The target is a DUF4333 domain-containing protein from Tsukamurella, possibly a single domain of it. Its binding site spans a helix, several strands and their neighboring loops.

Target sequence: MGASTSEVSKEELESRSSEILAKEVGVTPDSVVCDGPLKAEIGGSQRCVINKGGGSIGMTATITNVQVDEAKWDVKVDDIPAGK

Starting design, a 76-residue minibinder: NNKKEKKKAAEEIIKKLSKKLPPEVVEKYAEAIVEVVVGSDEAEAALAGLDFDNVDEDKLKKAINLLYIDYLAKNS

The predicted pose of the binder on its target:
């Protein structure tokens, strides 16, 4: 039976990832926009874009724990691109 | 005046990071820390408010990258 765990909705992923960033590093993004929902299984991942001020940077949310009624994920922010 | 004070703030942040992180990690980010702190009161506050007892390279990278994208957009 693989149907007992659902997915994290796009909207929940965006909102909760913003909270994770604010709590972890004290910086609240203007927005987080994800490509879609996040499958609630260990190693499931989703790509999102963080908007802050006039800039944007990518991030990856990766599921680290799945419980009956809650999934948890790590947020990894991309490296800064080589700028000109 | 204000730039000199903000450079001092950046140096204090770097000093606190150096107590917890290896010198090679601090050296990697030192210039970016100075740039964002001098360029933004928000960045100064965010970096000064880090939990230095529990900071690691990953948390520092996240903080700097989030602050630096705003800085780059204004200075590109």
């Amino acid at each position: 039976m693989g149907a007992s765990t659902s997915e994290v909705s796009k909207e929940e992923l965006e909102s909760r990832s913003s909270e994770i960033l604010a709590k972890e590093v004290g910086v609240t993004p203007d927005s987080v926009v994800c490509d879609g929902p996040l499958k609630a299984e260990i190693g499931g991942s989703q790509r999102c874009v963080i908007n802050k001020g006039g800039g944007s940077i990518g991030m990856t949310a990766t599921i680290t724990n799945v419980q009956v009624d809650e999934a948890k994920w790590d947020v990894k922010v991309d490296d800064i691109p080589a700028g000109k | 005046n204000n730039k000199k004070e903000k450079k001092k703030a950046a140096e204090e942040i770097i000093k606190k990071l150096s107590k917890k992180l290896p010198p090679e990690v601090v050296e990697k980010y030192a210039e970016a820390i100075v740039e964002v702190v001098v360029g933004s009161d928000e960045a100064e506050a965010a970096l000064a408010g880090l939990d230095f007892d529990n900071v690691d390279e990953d948390k520092l990278k996240k903080a700097i990258n989030l602050l630096y994208i705003d800085y780059l957009a204004k200075n590109s």

The site mixes nonpolar residues, including Val25, Val27, Ile57 and Ile80, with charged ones such as Glu24, Lys52 and Asp79. The binder initially meets it mainly through helix 4. Every structure and every effect on binding here is a computed estimate, presumably sensible but never measured. Each mutant is compared with its parent sequence, the best design up to that point.

## Mutant 1

Q: What do A46D, L67F, Y68W and S76I do together?

A: Computed binding goes down sharply. In the parent sequence, Leu67 rests on target Val27 and Tyr68 on target Ile80, but the mutant cannot be placed reliably. Larger rings, or a charge near target Val25 and Val27, may fit poorly, though no single mutation can be blamed.

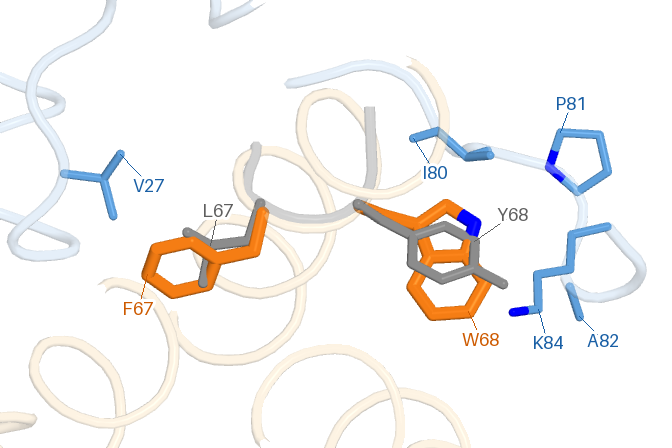
Y68W and L67F near target Val27 and Ile80, with old side chains in gray, new ones in orange and target residues in blue. Each close-up shows one of several predicted models, with close polar atoms joined by dashes; the text counts only contacts that most of the models share.

## Mutant 2

Q: How does D70Q fare alone?

A: Predicted affinity is about the same, and the mutation is not kept. Binder Asp70 only grazes the target, whereas Gln70 lies against target Lys52 and Gly53. Binder Ile69 loses its own contact with that lysine, perhaps cancelling any gain.

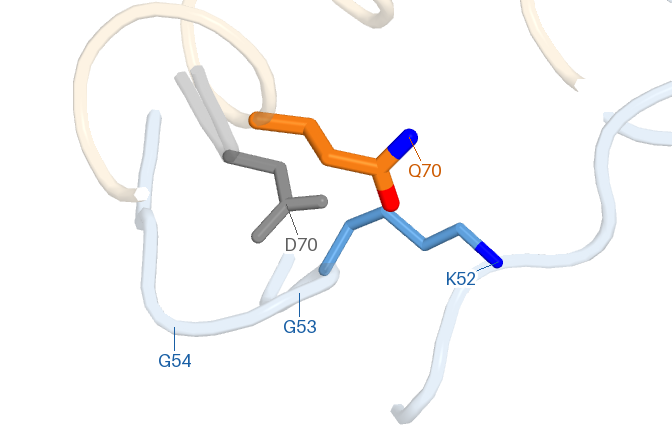
D70Q beside target Lys52, Gly53 and Gly54.

## Mutant 3

Q: What follows from I64V in helix 4?

A: The mutant ranks higher and becomes the parent sequence. Valine is one carbon smaller than isoleucine, but neither touches the target consistently here, so the contacts do not explain the gain.

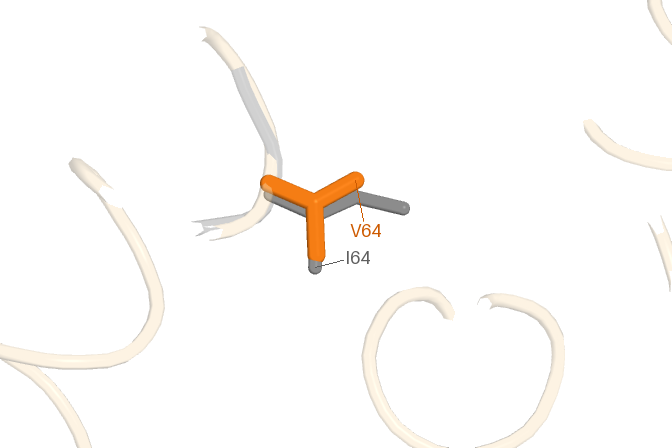
I64V, with no target residue close enough to draw.

## Mutant 4

Q: Where does a mutant with K61P, A63V, N65K and L66Y rank?

A: It ranks far lower. Binder Pro61 loses the lysine's salt bridge to target Asp79 and its hydrogen bond to the Val77 backbone. Binder Lys65 takes over both but gives up packing against target Ile57 and Ile80. Binder Val63 stays on target Val25, while the bulkier Tyr66 leaves target Leu21 and reaches Pro29. Proline may also disturb helix 4.

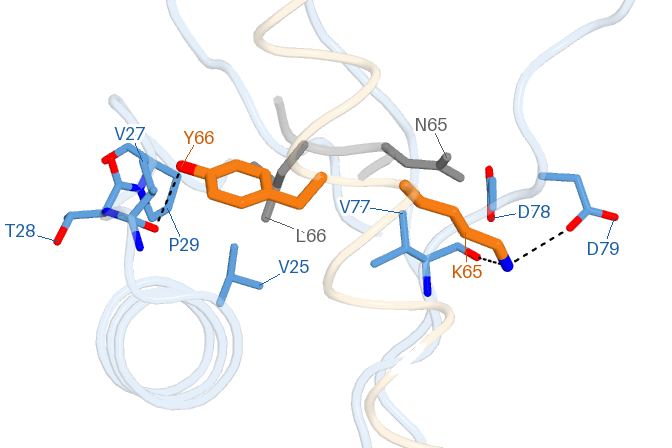
L66Y and N65K with target Val27, Pro29, Val77 and Asp79.

## Mutant 5

Q: What is the effect of E35L, L50F, N65A and D70Q?

A: Computed binding goes up, and all four mutations are carried forward. Binder Leu35 makes no lasting target contact, Phe50 keeps the loop on target Val25, and Gln70 adds target Gly53 to the existing Lys52 contact. Binder Ala65 gives up a hydrogen bond to the target's Asp78 backbone and most of its packing. Elsewhere, binder Tyr29 now meets target Ile80, and binder Lys62 leans on target Glu24. D70Q was neutral alone, so the gain probably involves the other mutations.

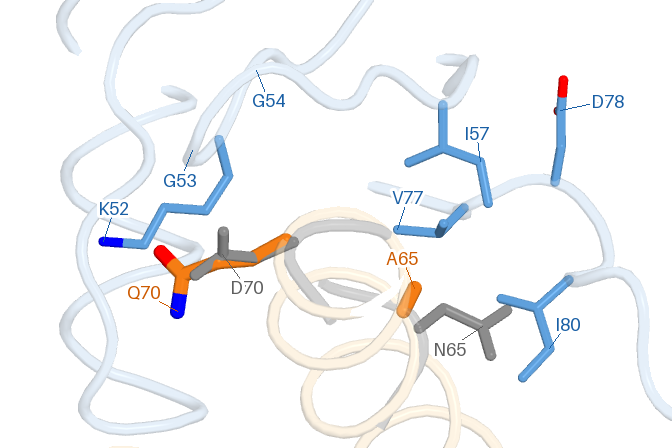
N65A and D70Q with target Lys52, Gly53, Ile57 and Ile80.

## Mutant 6

Q: How do A46F, Y68I, I69Y and Q70D change the prediction?

A: The mutant comes out far behind. Binder Phe46 gains packing on target Val25, and Tyr69 hydrogen-bonds to the target's Ser56 backbone. However, binder Ile68 hardly reaches target Ile80, which the tyrosine covered along with Pro81, and binder Asp70 lets go of target Gly53. The salt bridge from binder Glu42 to target Lys52 also disappears. These losses plausibly outweigh the additions.

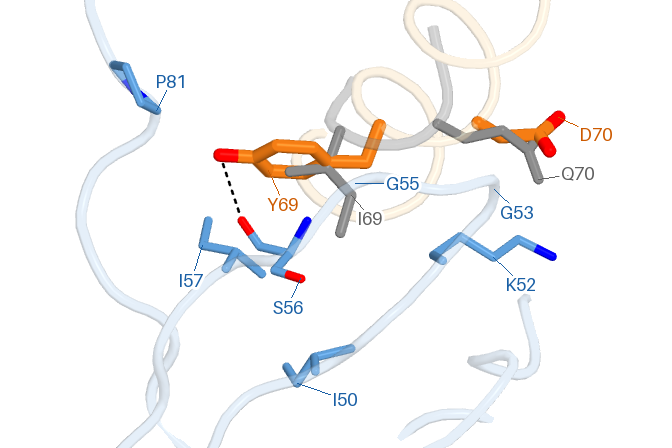
I69Y and Q70D near target Lys52, Gly53, Ser56 and Ile57.

## Mutant 7

Q: What happens with E42Q, D58L, A65Y and I69A?

A: Predicted affinity is much lower. Neutralizing binder Glu42 and Asp58 removes their salt bridges to target Lys52 and Lys76, respectively. Binder Ala69 reaches only target Ile57, where isoleucine also covered Lys52, Gly55 and Ser56. New packing by binder Tyr65 on target Val77, Asp79 and Ile80 apparently cannot compensate.

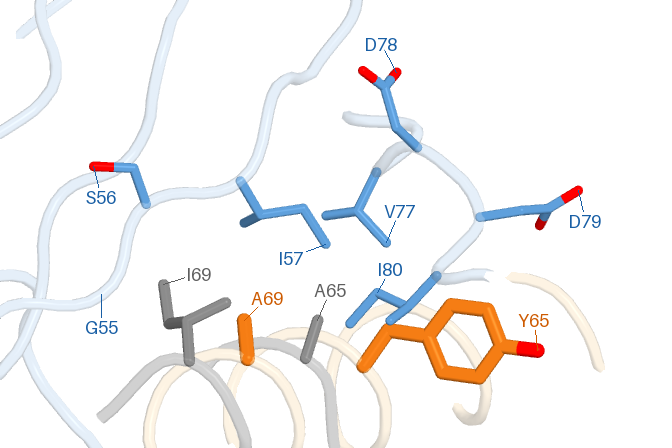
I69A and A65Y with target Ile57, Val77, Asp79 and Ile80.

## Mutant 8

Q: What does the charge reversal E42K in helix 3 do?

A: The mutant is inferior by the score. Binder Glu42 forms a salt bridge with target Lys52, whereas Lys42 finds no stable partner on the target. Since this is the only mutation, it suggests that a negative charge suits this position.

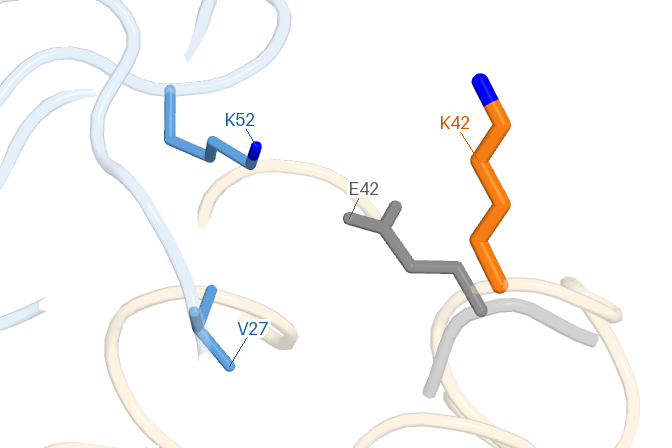
E42K with target Val27 and Lys52.

## Mutant 9

Q: How does the combination K4A, K15A, A32K and A63L perform?

A: It comes out ahead in the prediction and becomes the parent sequence. Binder Leu63 spans target Val25 and Val27, where alanine reached only the first. In helix 2, Lys32 turns a glancing contact with target Ile80 into packing, and binder Lys61 and Val64 also settle against that isoleucine. The two helix 1 positions make no persistent target contact. Better coverage of nonpolar surface is a likely reason, although no mutation is isolated.

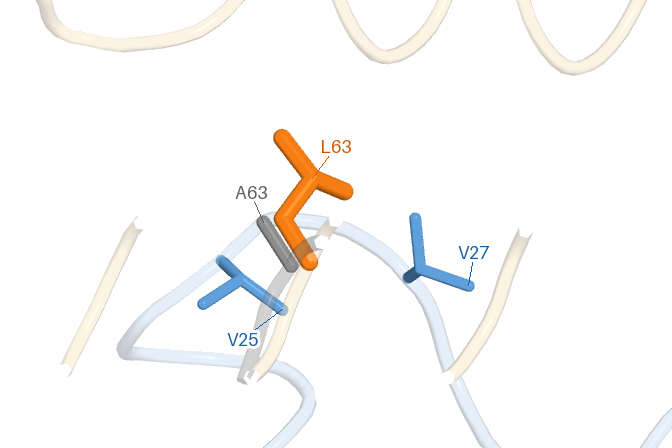
A63L beside target Val25 and Val27.

## Mutant 10

Q: What results from A46V, D58H, K59F and Q70K?

A: Computed binding goes down steeply. Binder His58 loses the aspartate's salt bridge to target Lys76. Binder Lys70 keeps target Gly53 but leaves Lys52, possibly because like charges repel. Binder Val46 still only skims the target, and new packing by Phe59 on target Glu24 and Val25 does not rescue the set.

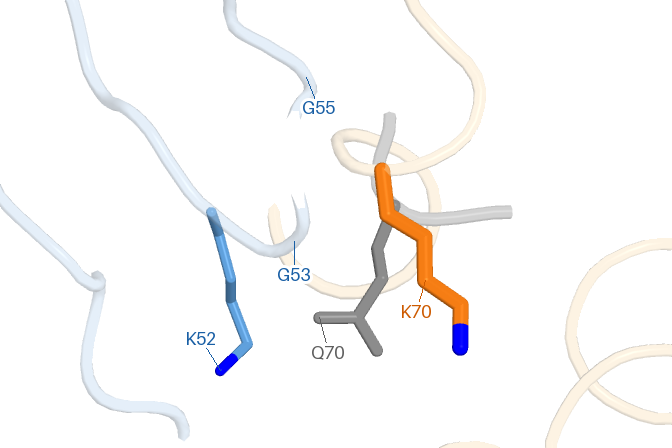
Q70K near target Lys52, Gly53 and Gly55.

## Mutant 11

Q: How does N2S compare with the parent sequence?

A: It ranks about level and is not adopted. Neither asparagine nor serine at this helix 1 position has a regular contact with the target, which fits the lack of change.

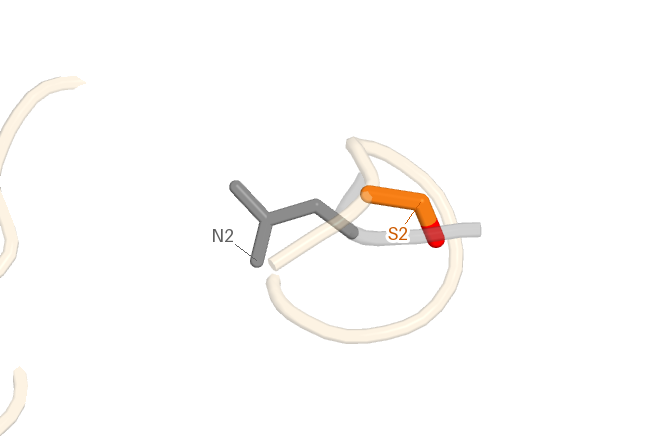
N2S, with no target residue within drawing range.

## Mutant 12

Q: What do D58S, L63K, L67M and Q70M bring?

A: The mutant is far inferior by the score. Binder Ser58 drops the salt bridge to target Lys76. Binder Lys63 hydrogen-bonds to the target's Val25 backbone but no longer covers Val27, and binder Phe50 comes off target Val25. Binder Met67 gains packing on target Val27, while Met70 keeps the glutamine's partners. The lost charge pair and a new charge beside the valines are both plausible causes.

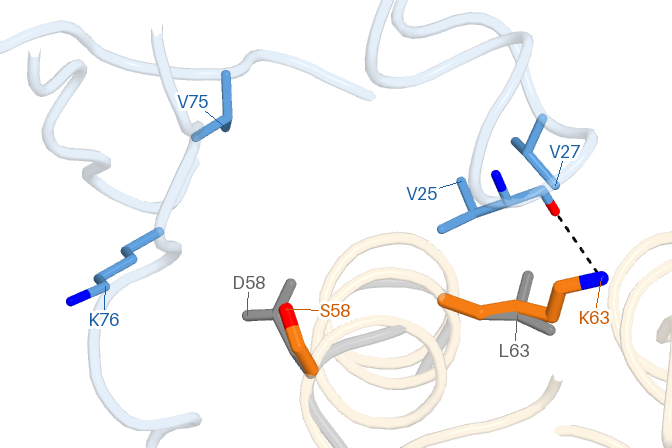
L63K and D58S with target Val25, Val27 and Lys76.

## Mutant 13

Q: What is the outcome of K61R?

A: Predicted affinity is lower, although the charge is unchanged. Binder Lys61 pairs with target Asp79. Arginine adds a hydrogen bond to the target's Asp78 backbone, but loses that salt bridge and sits near the positive target Lys76. Where the charge lands therefore seems to matter.

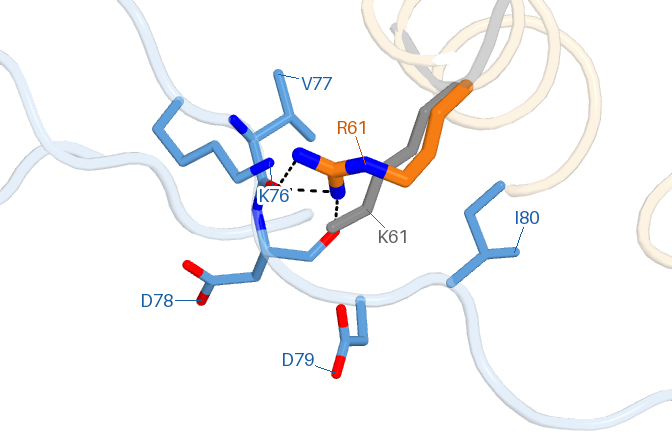
K61R among target Lys76, Val77, Asp78 and Asp79.

## Mutant 14

Q: Where do D58Q, K61Y, A65M and Y68N leave the design?

A: It ranks much lower, with no dependable binding arrangement. The mutations remove the charges that paired with target Lys76 and Asp79, and replace binder Ala65 and Tyr68, both now resting on target Ile80 in the parent sequence. Any of these changes could contribute.

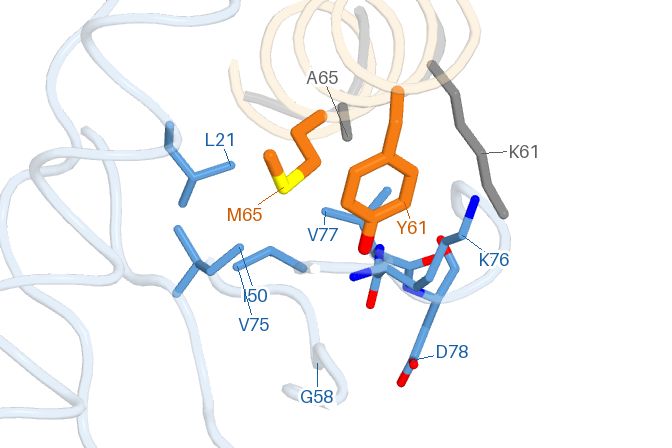
K61Y and A65M, overlaid on the parent's pose, near target Leu21, Lys76 and Val77.

## Mutant 15

Q: How do K32A, V64Q, L72Y and A73W affect computed binding?

A: It goes down greatly, and the mutant's position on the target is uncertain. In the parent sequence, Lys32 and Val64 touch target Ile80, Leu72 meets target Pro81 and Gly83, and Ala73 sits against target Gly54. Thinner cover on the isoleucine or crowding by the new rings might be responsible.

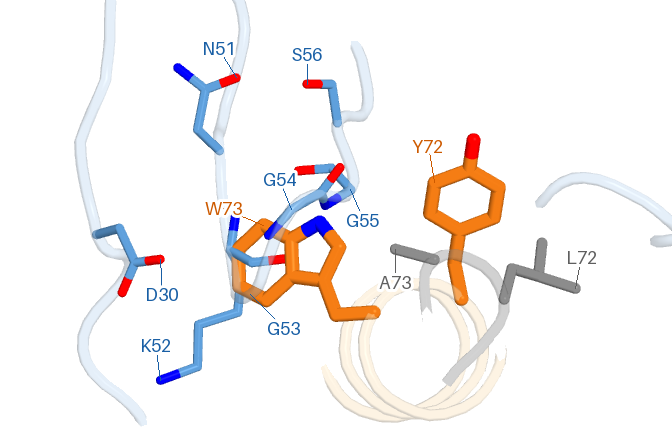
A73W and L72Y, superimposed on the parent's pose, near target Lys52, Gly53 and Gly54.

## Mutant 16

Q: What happens when I69L accompanies the reversions V64I, A65N and Q70D?

A: The mutant falls far behind in the prediction. Binder Asn65 regains its hydrogen bond to the target's Asp78 backbone, but binder Ile64 and Tyr29 lose target Ile80. Binder Leu69 misses target Lys52, and Asp70 only brushes it. Reduced packing may be the cause, but the effect of I69L cannot be separated from the reversions.

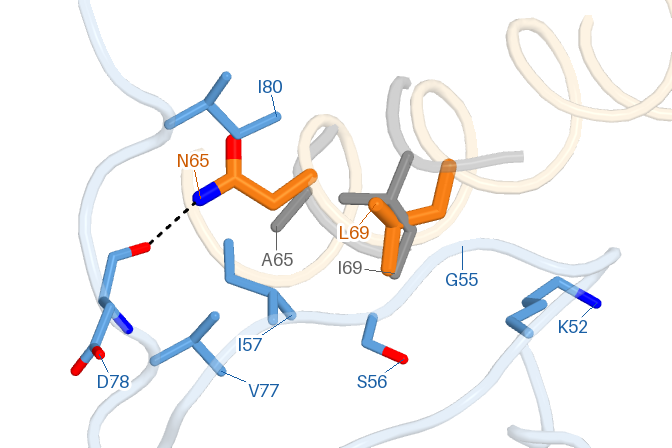
I69L and A65N with target Lys52, Ile57, Asp78 and Ile80.

## Mutant 17

Q: How does a mutant with F50L, L63R, Y68W and A73L do?

A: Its predicted affinity is far lower, and no trustworthy complex emerges. Arginine puts a charge where binder Leu63 covered target Val25 and Val27, and binder Phe50, also on that patch, shrinks. Larger residues replace binder Tyr68 on target Ile80 and Ala73 on target Gly54. Misplaced charge or crowding is possible, but there are no reliable new contacts to check.

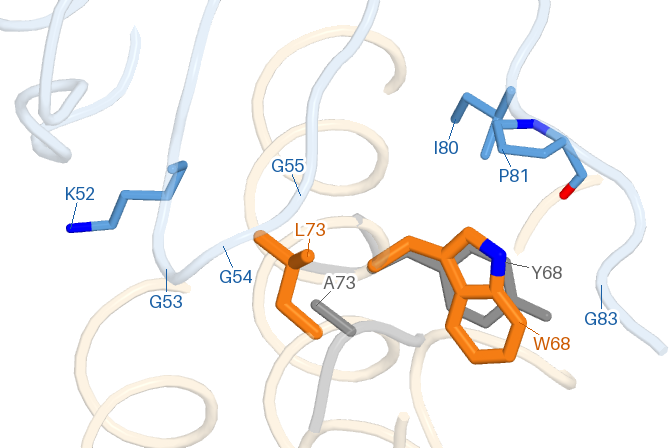
A73L and Y68W, placed on the parent's pose, near target Gly54, Ile80 and Pro81.

## Mutant 18

Q: What does L66E do by itself?

A: Computed binding goes down sharply. Binder Glu66 still lies against target Val27, as leucine did, but burying a charge on a nonpolar side chain is probably costly. Binder Glu42 also loses its salt bridge to target Lys52, and binder Lys61 its packing on target Val77 and Ile80.

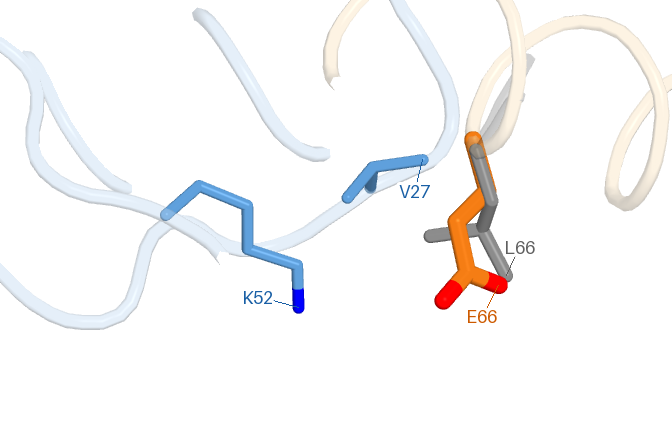
L66E near target Val27 and Lys52, with the parent binder overlaid on the mutant's pose.

## What the predictions favor

Mutant 9 is the best design overall and ranks far higher than the start. It carries K4A, K15A, A32K, E35L, L50F, A63L, I64V, N65A and D70Q.

Final sequence: NNKAEKKKAAEEIIAKLSKKLPPEVVEKYAEKIVLVVVGSDEAEAALAGFDFDNVDEDKLKKLVALLYIQYLAKNS

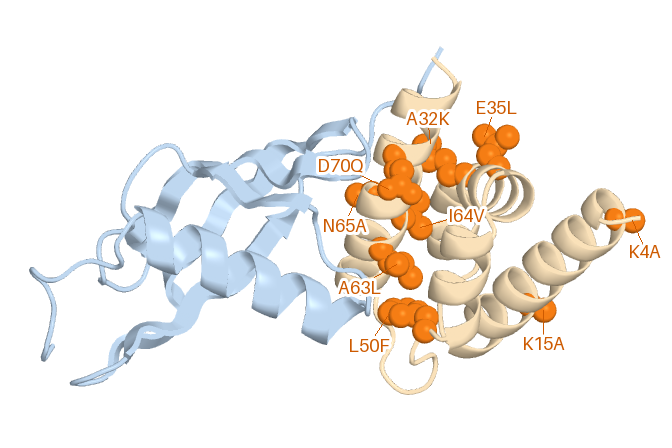
The whole final complex, with the target in pale blue, the binder in pale orange and side chains that differ from the start as orange spheres.

The predictions favor an interface carried by helix 4 that covers two nonpolar patches. Binder Phe50, Leu63 and Leu66 supply hydrophobic side chains for target Val25 and Val27, with the clearest evidence at position 66. Binder Tyr29, Lys32, Val64, Ala65 and Tyr68 surround target Ile80 with rings and aliphatic carbon. Along the target's Lys52 to Ile57 stretch, the preferred binder has a branched Ile69, a neutral Gln70 and a small Ala73, though support comes from combined mutations.

Charge pairs complete the interface. Single mutations favor binder Glu42 over lysine opposite target Lys52, and binder Lys61 over arginine opposite target Asp79. Binder Asp58 pairs with target Lys76 and binder Lys62 with target Glu24, but the first is changed only in groups and the second never.

The predictions argue against putting charge on the valine patch or breaking these salt bridges and, less certainly, against enlarging binder positions 65, 68 and 73. Extra contacts or hydrogen bonds alone do not ensure higher predicted affinity.